Designing a Minibinder Against the Ribonuclease P Protein

A surface rich in arginine and lysine poses a chemical problem. It attracts acidic partners, but charged groups are already well solvated, so a binder must repay the cost of displacing water with well-placed hydrogen bonds and close packing. The ribonuclease P protein component from Actinomycetaceae offers such a surface, with basic helices beside a β-strand. All structures and outcomes here are computed rather than measured, each mutation being judged by how a model rates the predicted interface.

The target sequence is: MLPAVHRMRSSADFDSAFSGARGSARRVQVILGSQSESTLTGPHPVRVGFVVSKAVGNSVVRHRVYRQLRHLMRARLHFFDDGDLVVVRAFPAAAGSSSAQLGEDLDRALAKARAQAARTHETREYQSVDLAGHTQTAGKQETRAVNAS

The starting binder, 89 residues long, is: PSEAERRFRRQAAAISRMAENGLASLDDIADMAYDALVEYLAADDGNKDEVEIIQPIEYNKKDGSALLSMYASKGDRRAPMTLNVRPVQ

Computed backbone of the complex, before any changes:
Amino acid sequence: MLPAVHRMRSSADFDSAFSGARGSARRVQVILGSQSESTLTGPHPVRVGFVVSKAVGNSVVRHRVYRQLRHLMRARLHFFDDGDLVVVRAFPAAAGSSSAQLGEDLDRALAKARAQAARTHETREYQSVDLAGHTQTAGKQETRAVNAS
Amino acid sequence: PSEAERRFRRQAAAISRMAENGLASLDDIADMAYDALVEYLAADDGNKDEVEIIQPIEYNKKDGSALLSMYASKGDRRAPMTLNVRPVQ
């Protein structure tokens, strides 16, 4: 018996992640999101989605890229908490790349996605306080805090 | 059911048994599942390159197990394969 269809829930989680913070490098993109409130039996683990389109290569090439990215992300699970959703998208340059190259790009893309997530969160808090452009000079004052301690 | 579907069912059952009993790593399970899905969806015309697969994986960080929810398509044809993968013994 083939498993029951759960594409609708996976599709919703996928769509949620695609609206999240993202970062790109030459070979990969990382998109960060949160899983839906849907509850499956048991705990809510980290969910990682991999997207390797036909533009990356033929079936053999795509299979290898999936294996590389799957391995690399397993080594990076400690960066994530329960309920986190991460989508890793391969660009055509991923084809034929070494695992070391993909890992470097993955780390760069992840760092950029996290920085975007932090900026978006801060911007929304400042907008609720109705801060003008002078708030950005306040950020410069924050940078001036090169205090010796 | 078609000969291709019967073959796919046998492969999926064998892969599921290996996964649930910790007899192969997640990477090996995923590789076998990928090949089975591509073979199944390409059975009509041999065109493996038109088969697209997504691989959502839910990692249980406490016990090392994973839920692999592979989903393959070719045109309007679709085939899911969901596998509970235990850590290798």

The binder's second helix lies against the target's His63, Tyr66, Arg67 and Arg70. An acidic loop approaches the target's Lys54, and the binder's first strand pairs with the target strand at Val46 and Val48. Every mutation is in the binder, and each mutant is made from and compared with the incumbent, the best design so far.

With Lys61Ala, computed binding goes down sharply. Lys61, in the loop after the first strand, hydrogen-bonds to the backbone of the target's Leu77 and Phe80, whereas alanine makes no lasting contact. Binder Pro56 gains packing against target Phe14, but this does not compensate. The lysine probably fastens this end of the interface by reaching carbonyls that a methyl group cannot.

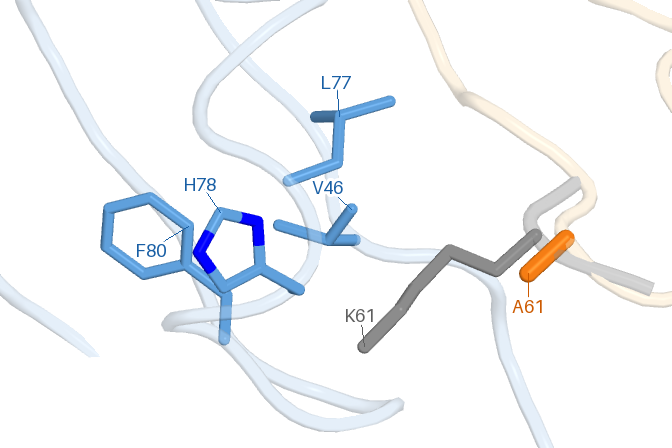
Lys61Ala near target Leu77, His78 and Phe80, with the old side chain gray, the new one orange and target residues blue. The close-ups each come from a single predicted structure, whose polar contacts are dashed; some don't hold up in repeat predictions, and the text doesn't count them.

Asp35Met/Glu50Ala/Tyr59Pro sends computed binding far down, and the model cannot place the binder reliably. Asp35 only grazes target His63, but Glu50 forms a salt bridge with target Lys54. Tyr59 pairs its backbone with the target's Val46 and packs against Val48, Arg74 and Leu77. Proline lacks an amide hydrogen and suits strand pairing poorly, making it a plausible but unproven culprit.

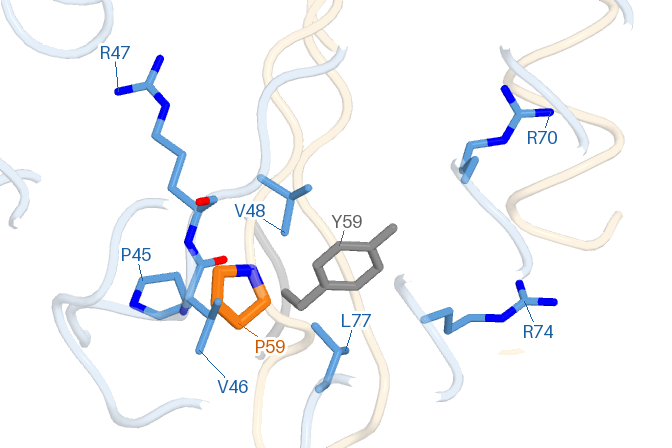
Tyr59Pro, overlaid on the incumbent's pose, with target Val46, Val48, Arg74 and Leu77.

Under Glu52Trp, computed binding again goes down steeply, with no dependable pose. Glu52, at the start of the first strand, lies against target Lys54 and pairs with its charge. Tryptophan removes the acid and adds a bulky ring, and either change could be responsible.

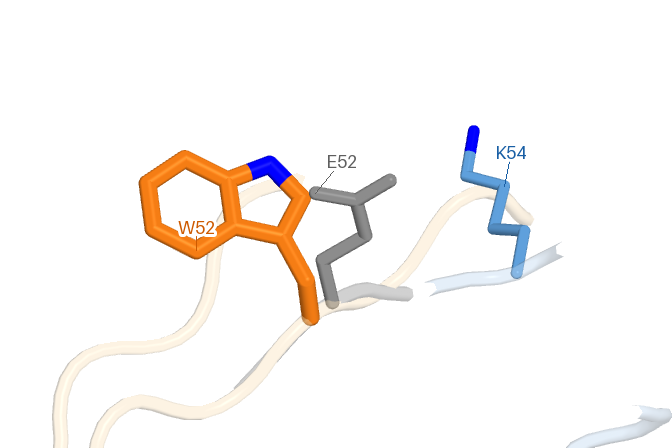
Glu52Trp, overlaid on the incumbent's pose, beside target Lys54.

For Phe8Ala/Tyr34Val/Asp49Tyr, computed binding goes down a long way and the binder's position becomes uncertain. Phe8, in the first helix, merely brushes target Leu2. Tyr34, in the second, rests on the target's His63 and Tyr66, and the loop residue Asp49 packs on its Asn58 and hydrogen-bonds to the Ser59 backbone. Valine has less reach than tyrosine, and tyrosine is a poor substitute for a compact carboxylate, but the effects cannot be separated.

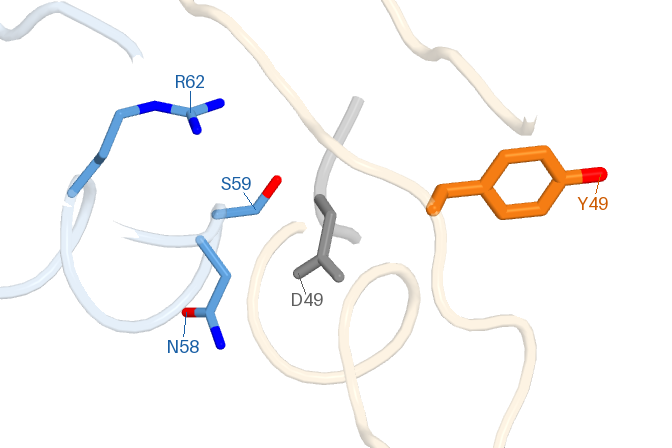
Asp49Tyr with target Asn58, Ser59 and Arg62.

Tyr34Gln makes computed binding go down greatly. Glutamine still meets target His63 but loses target Tyr66. Because this mutation stands alone, it suggests that the broad tyrosine side chain is valuable for spanning these neighbors on the target helix.

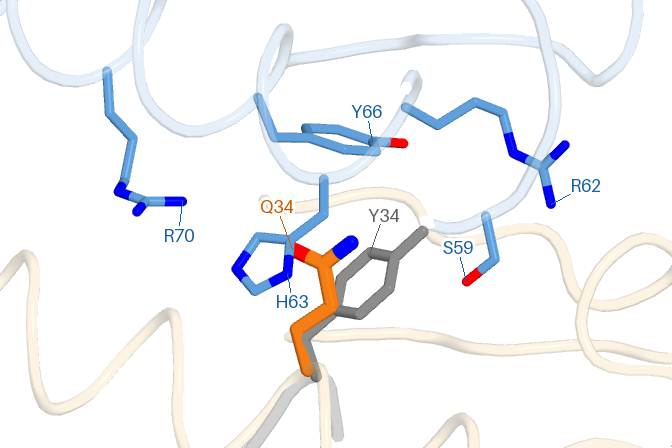
Tyr34Gln with target His63, Tyr66 and Arg70.

Met81Leu leaves computed binding about level. Neither side chain, in the binder's third strand, keeps a steady contact with the target, so this exchange of similar hydrophobic residues has little to alter. The starting design remains the incumbent.

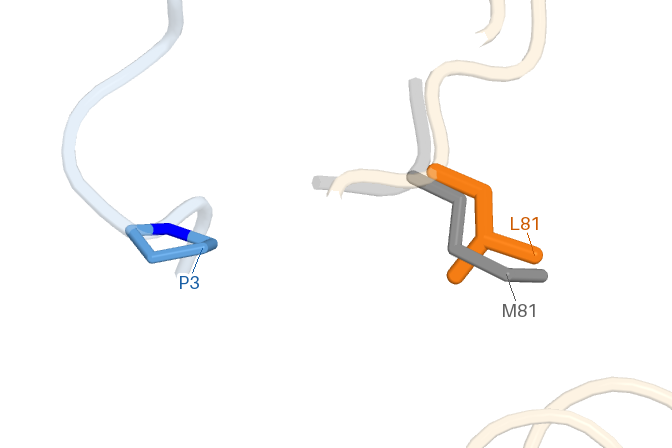
Met81Leu with target Pro3.

With Phe8Trp/Ala30Gln/Tyr71Phe, computed binding goes far down. Trp8 and binder Pro80 now pack on target Met1, and Gln30 adds a hydrogen bond to target Arg70, which alanine simply packed against. Position 71, in the second strand, has no steady contact in either form. Meanwhile binder Lys61 loses its bond to target Leu77. That loss may contribute, though the contacts do not fully explain the drop. New contacts need not mean a better interface.

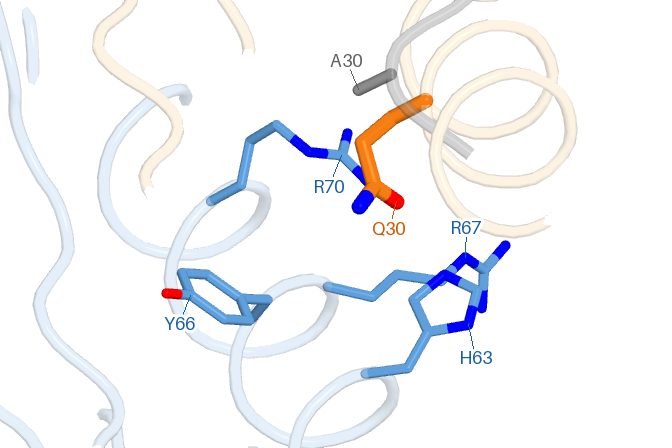
Ala30Gln with target His63, Tyr66, Arg67 and Arg70.

Leu26Ser/Asp49Glu/Tyr59Phe takes computed binding steeply down and yields no trustworthy pose. Leu26, in the second helix, only skims target Arg74. The other mutations look conservative, but glutamate pushes out the carboxylate that met the target's Ser59 backbone, and phenylalanine removes the hydroxyl from a ring lying by its Arg74. Which change matters is unresolved.

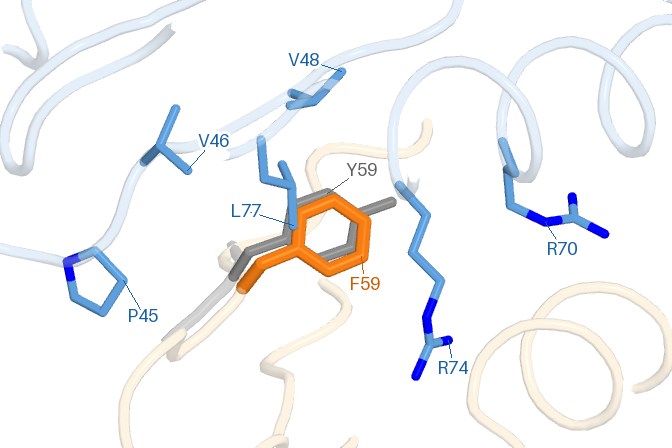
Tyr59Phe with target Val46, Val48, Arg74 and Leu77.

Glu50Pro causes computed binding to go down heavily, and the model settles on no clear complex. Proline cannot form the salt bridge to target Lys54, and it restricts the backbone just before binder Val51, which hydrogen-bonds to target Arg62. Lost charge and a distorted loop are both reasonable explanations.

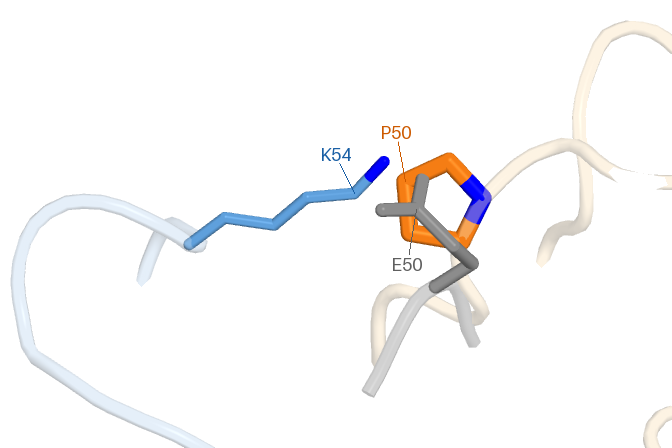
Glu50Pro, overlaid on the incumbent's pose, beside target Lys54.

With Gln55Ile/Glu58Ser/Ser69Glu, computed binding goes up. Ile55 keeps the packing on target Tyr66 while giving up glutamine's hydrogen bond to target Arg70. Ser58 surrenders the salt bridge to target Arg47, but Glu69, on the second strand, takes it over, where serine had only grazed target His6. Binder Ile53 loses its backbone bond to target Tyr66. A strand-favoring hydrophobic residue and a better-placed acid may both help, although neither is tested alone. This mutant becomes the incumbent.

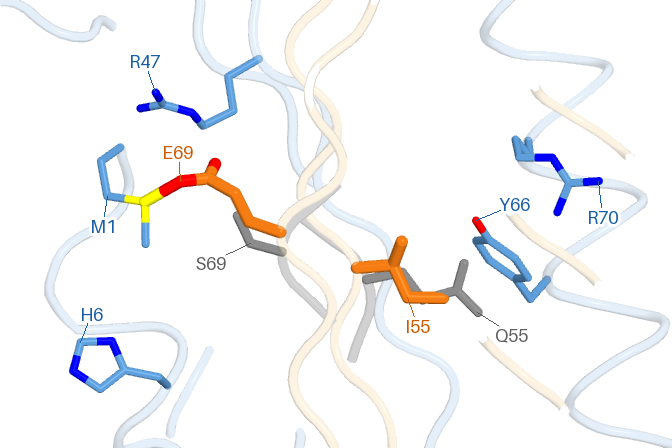
Gln55Ile and Ser69Glu with target His6, Arg47, Tyr66 and Arg70.

Asp49Ser/Ile55Leu/Tyr59Arg drives computed binding far down, leaving the pose undetermined. Serine removes the acid beside target Ser59, and leucine reshapes the side chain on target Tyr66. Arginine puts a positive charge where the tyrosine ring covered the target's Val48 and Leu77, near its Arg74. Repulsion is plausible, but any of these changes could contribute.

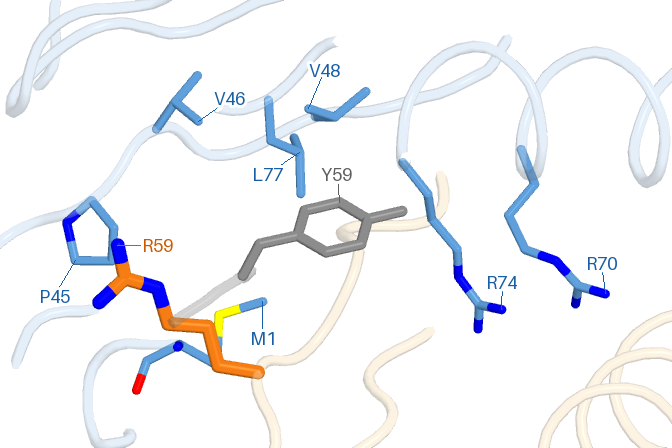
Tyr59Arg with target Val48, Arg70, Arg74 and Leu77.

After Asp35Glu, computed binding holds roughly steady. In the incumbent, this helix residue hydrogen-bonds to target His63, and glutamate keeps the bond while adding some packing. Binder Ile53 regains its bond to target Tyr66, while binder Ile54 leaves target Met8. Either acid seems to serve, and Asp35 stays.

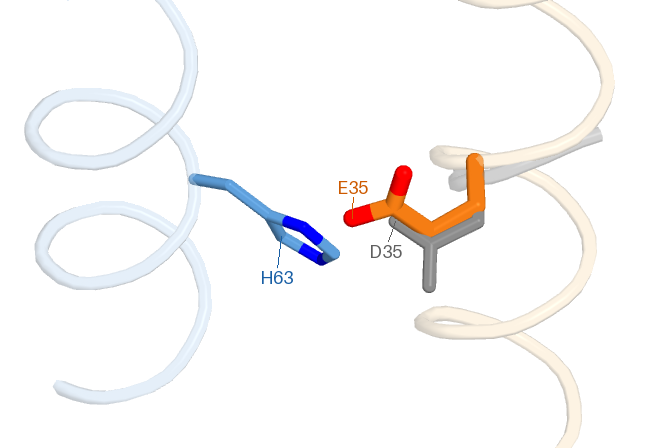
Asp35Glu beside target His63.

For Ile57Arg/Glu69Asn/Asp76Glu, computed binding goes down sharply and the pose shifts. Ile57 pairs its backbone with the target's Val48 and packs on Phe50 and Arg70. Arginine abandons these contacts, forming a salt bridge with target Asp13 while approaching the like charge of target Arg47. Asn69 loses the bridge to Arg47, and binder Glu52 leaves target Lys54. Loop position 76 stays out of contact. Disrupted strand pairing and unfavorable charge probably act together.

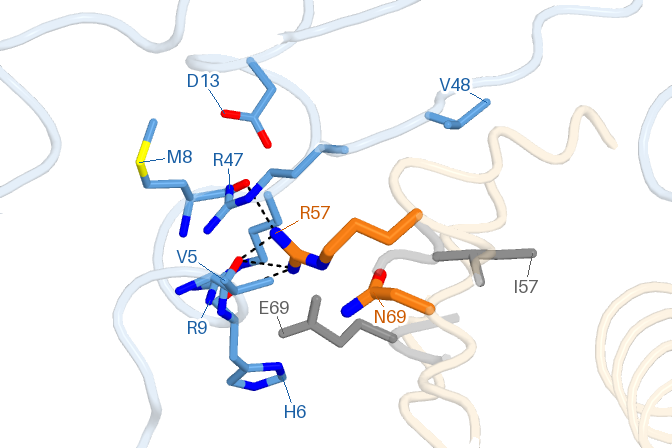
Ile57Arg and Glu69Asn with target Asp13, Arg47 and Val48.

Tyr59Trp leaves computed binding essentially unchanged. Tryptophan preserves the backbone pairing with the target's Val46 and the packing on Val48 and Leu77, and also reaches Phe50, Arg70 and Arg74. Binder Asp35, however, loses its bond to target His63. The site evidently accommodates a larger ring without net gain, so Tyr59 is retained.

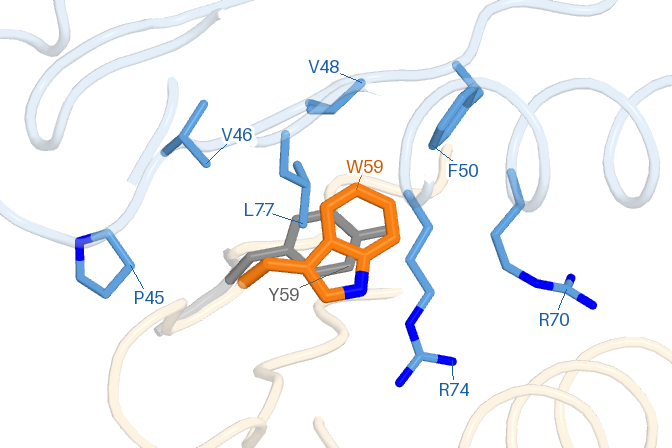
Tyr59Trp with target Val48, Phe50, Arg70, Arg74 and Leu77.

With Asp27Met/Glu50Asn/Glu52Gln, computed binding goes far down and no convincing pose emerges. Asp27, on the second helix, pairs with target Arg70, and the glutamates pair with target Lys54. All become neutral, so the result suggests a need for complementary charge without ranking the individual acids.

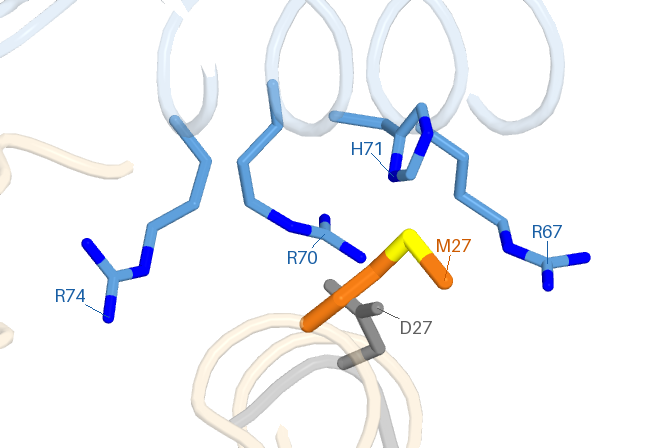
Asp27Met with target Arg67, Arg70, His71 and Arg74.

Tyr34Phe/Glu52Val/Pro56Thr brings computed binding down. Phe34 keeps target His63 but loses target Tyr66, as glutamine did. Val52 exchanges target Lys54 for the target's Arg9 and Ser10, and Thr56, in the first strand, packs on target Gly49 instead of Arg47. Binder Asp49 also loses its hold on the target's Asn58 and Ser59. The new packing apparently fails to cover these losses.

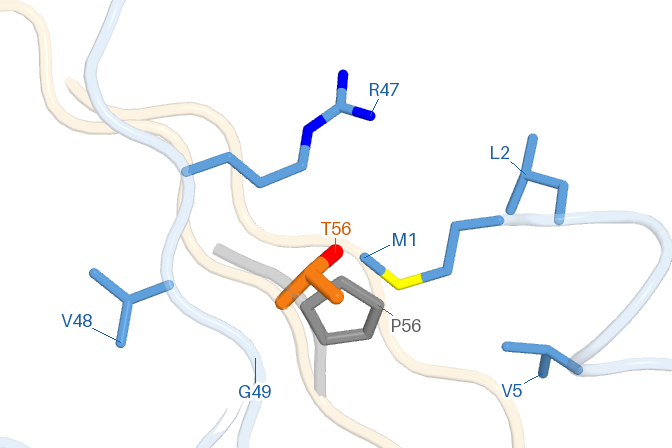
Pro56Thr with target Val5, Arg47, Val48 and Gly49.

With Pro56Met, computed binding goes up. Where proline packed on target Arg47, methionine lies against the target's Val5, Val48 and Gly49. Binder Ile55 gains target Phe50, while binder Ile54 loses target Phe14. A long, flexible, nonpolar side chain probably fills the space above the glycine, and removing proline may regularize the strand. Threonine also removes proline, but its companion mutations obscure its own effect. This mutant becomes the incumbent.

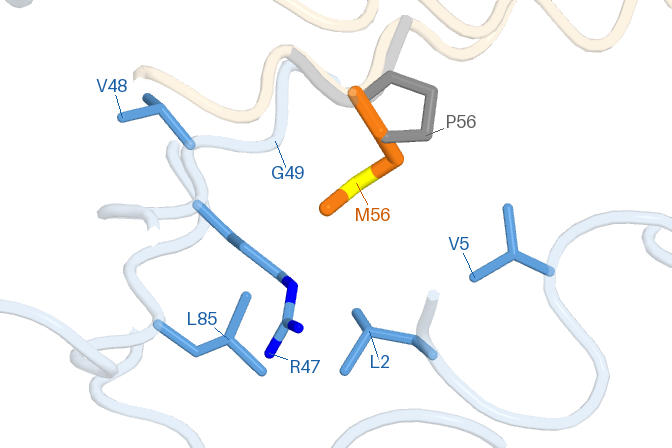
Pro56Met with target Val5, Arg47, Val48 and Gly49.

The best design therefore carries Gln55Ile/Pro56Met/Glu58Ser/Ser69Glu. Its computed binding is far above that of the starting design, and its interface is predicted with confidence.

Its sequence is: PSEAERRFRRQAAAISRMAENGLASLDDIADMAYDALVEYLAADDGNKDEVEIIIMISYNKKDGSALLEMYASKGDRRAPMTLNVRPVQ

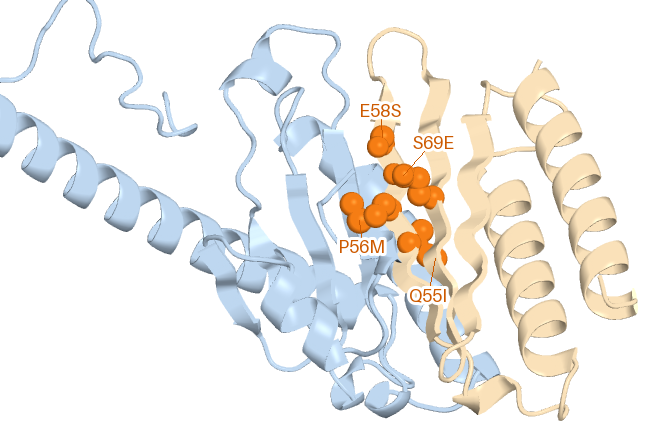
The final complex, with the target pale blue, the binder pale orange and the side chains that differ from the start as orange spheres.

The predictions favor a binder that extends the target's sheet, with positions 55, 57 and 59 pairing with the target's Phe50, Val48 and Val46. That strand does well with isoleucine at 55 and 57, methionine at 56, and tyrosine or tryptophan at 59. Binder Tyr34 should span the target's His63 and Tyr66, and binder Lys61 should reach the backbone at its Leu77 and Phe80.

Around this core, the predictions favor acids: binder Asp27 and Asp31 facing target Arg70 and Arg67, Asp49 at the target's Ser59 backbone, and Glu50 and Glu52 near target Lys54. Glu69 belongs to an improved combination, though its salt bridge does not persist in the final model. Designs fare poorly with proline at 50, tryptophan at 52, glutamine at 34 or alanine at 61. On the less direct evidence of combined mutations, it is also best to avoid placing arginine or proline in the paired strand, or stripping away the acids that face this basic surface.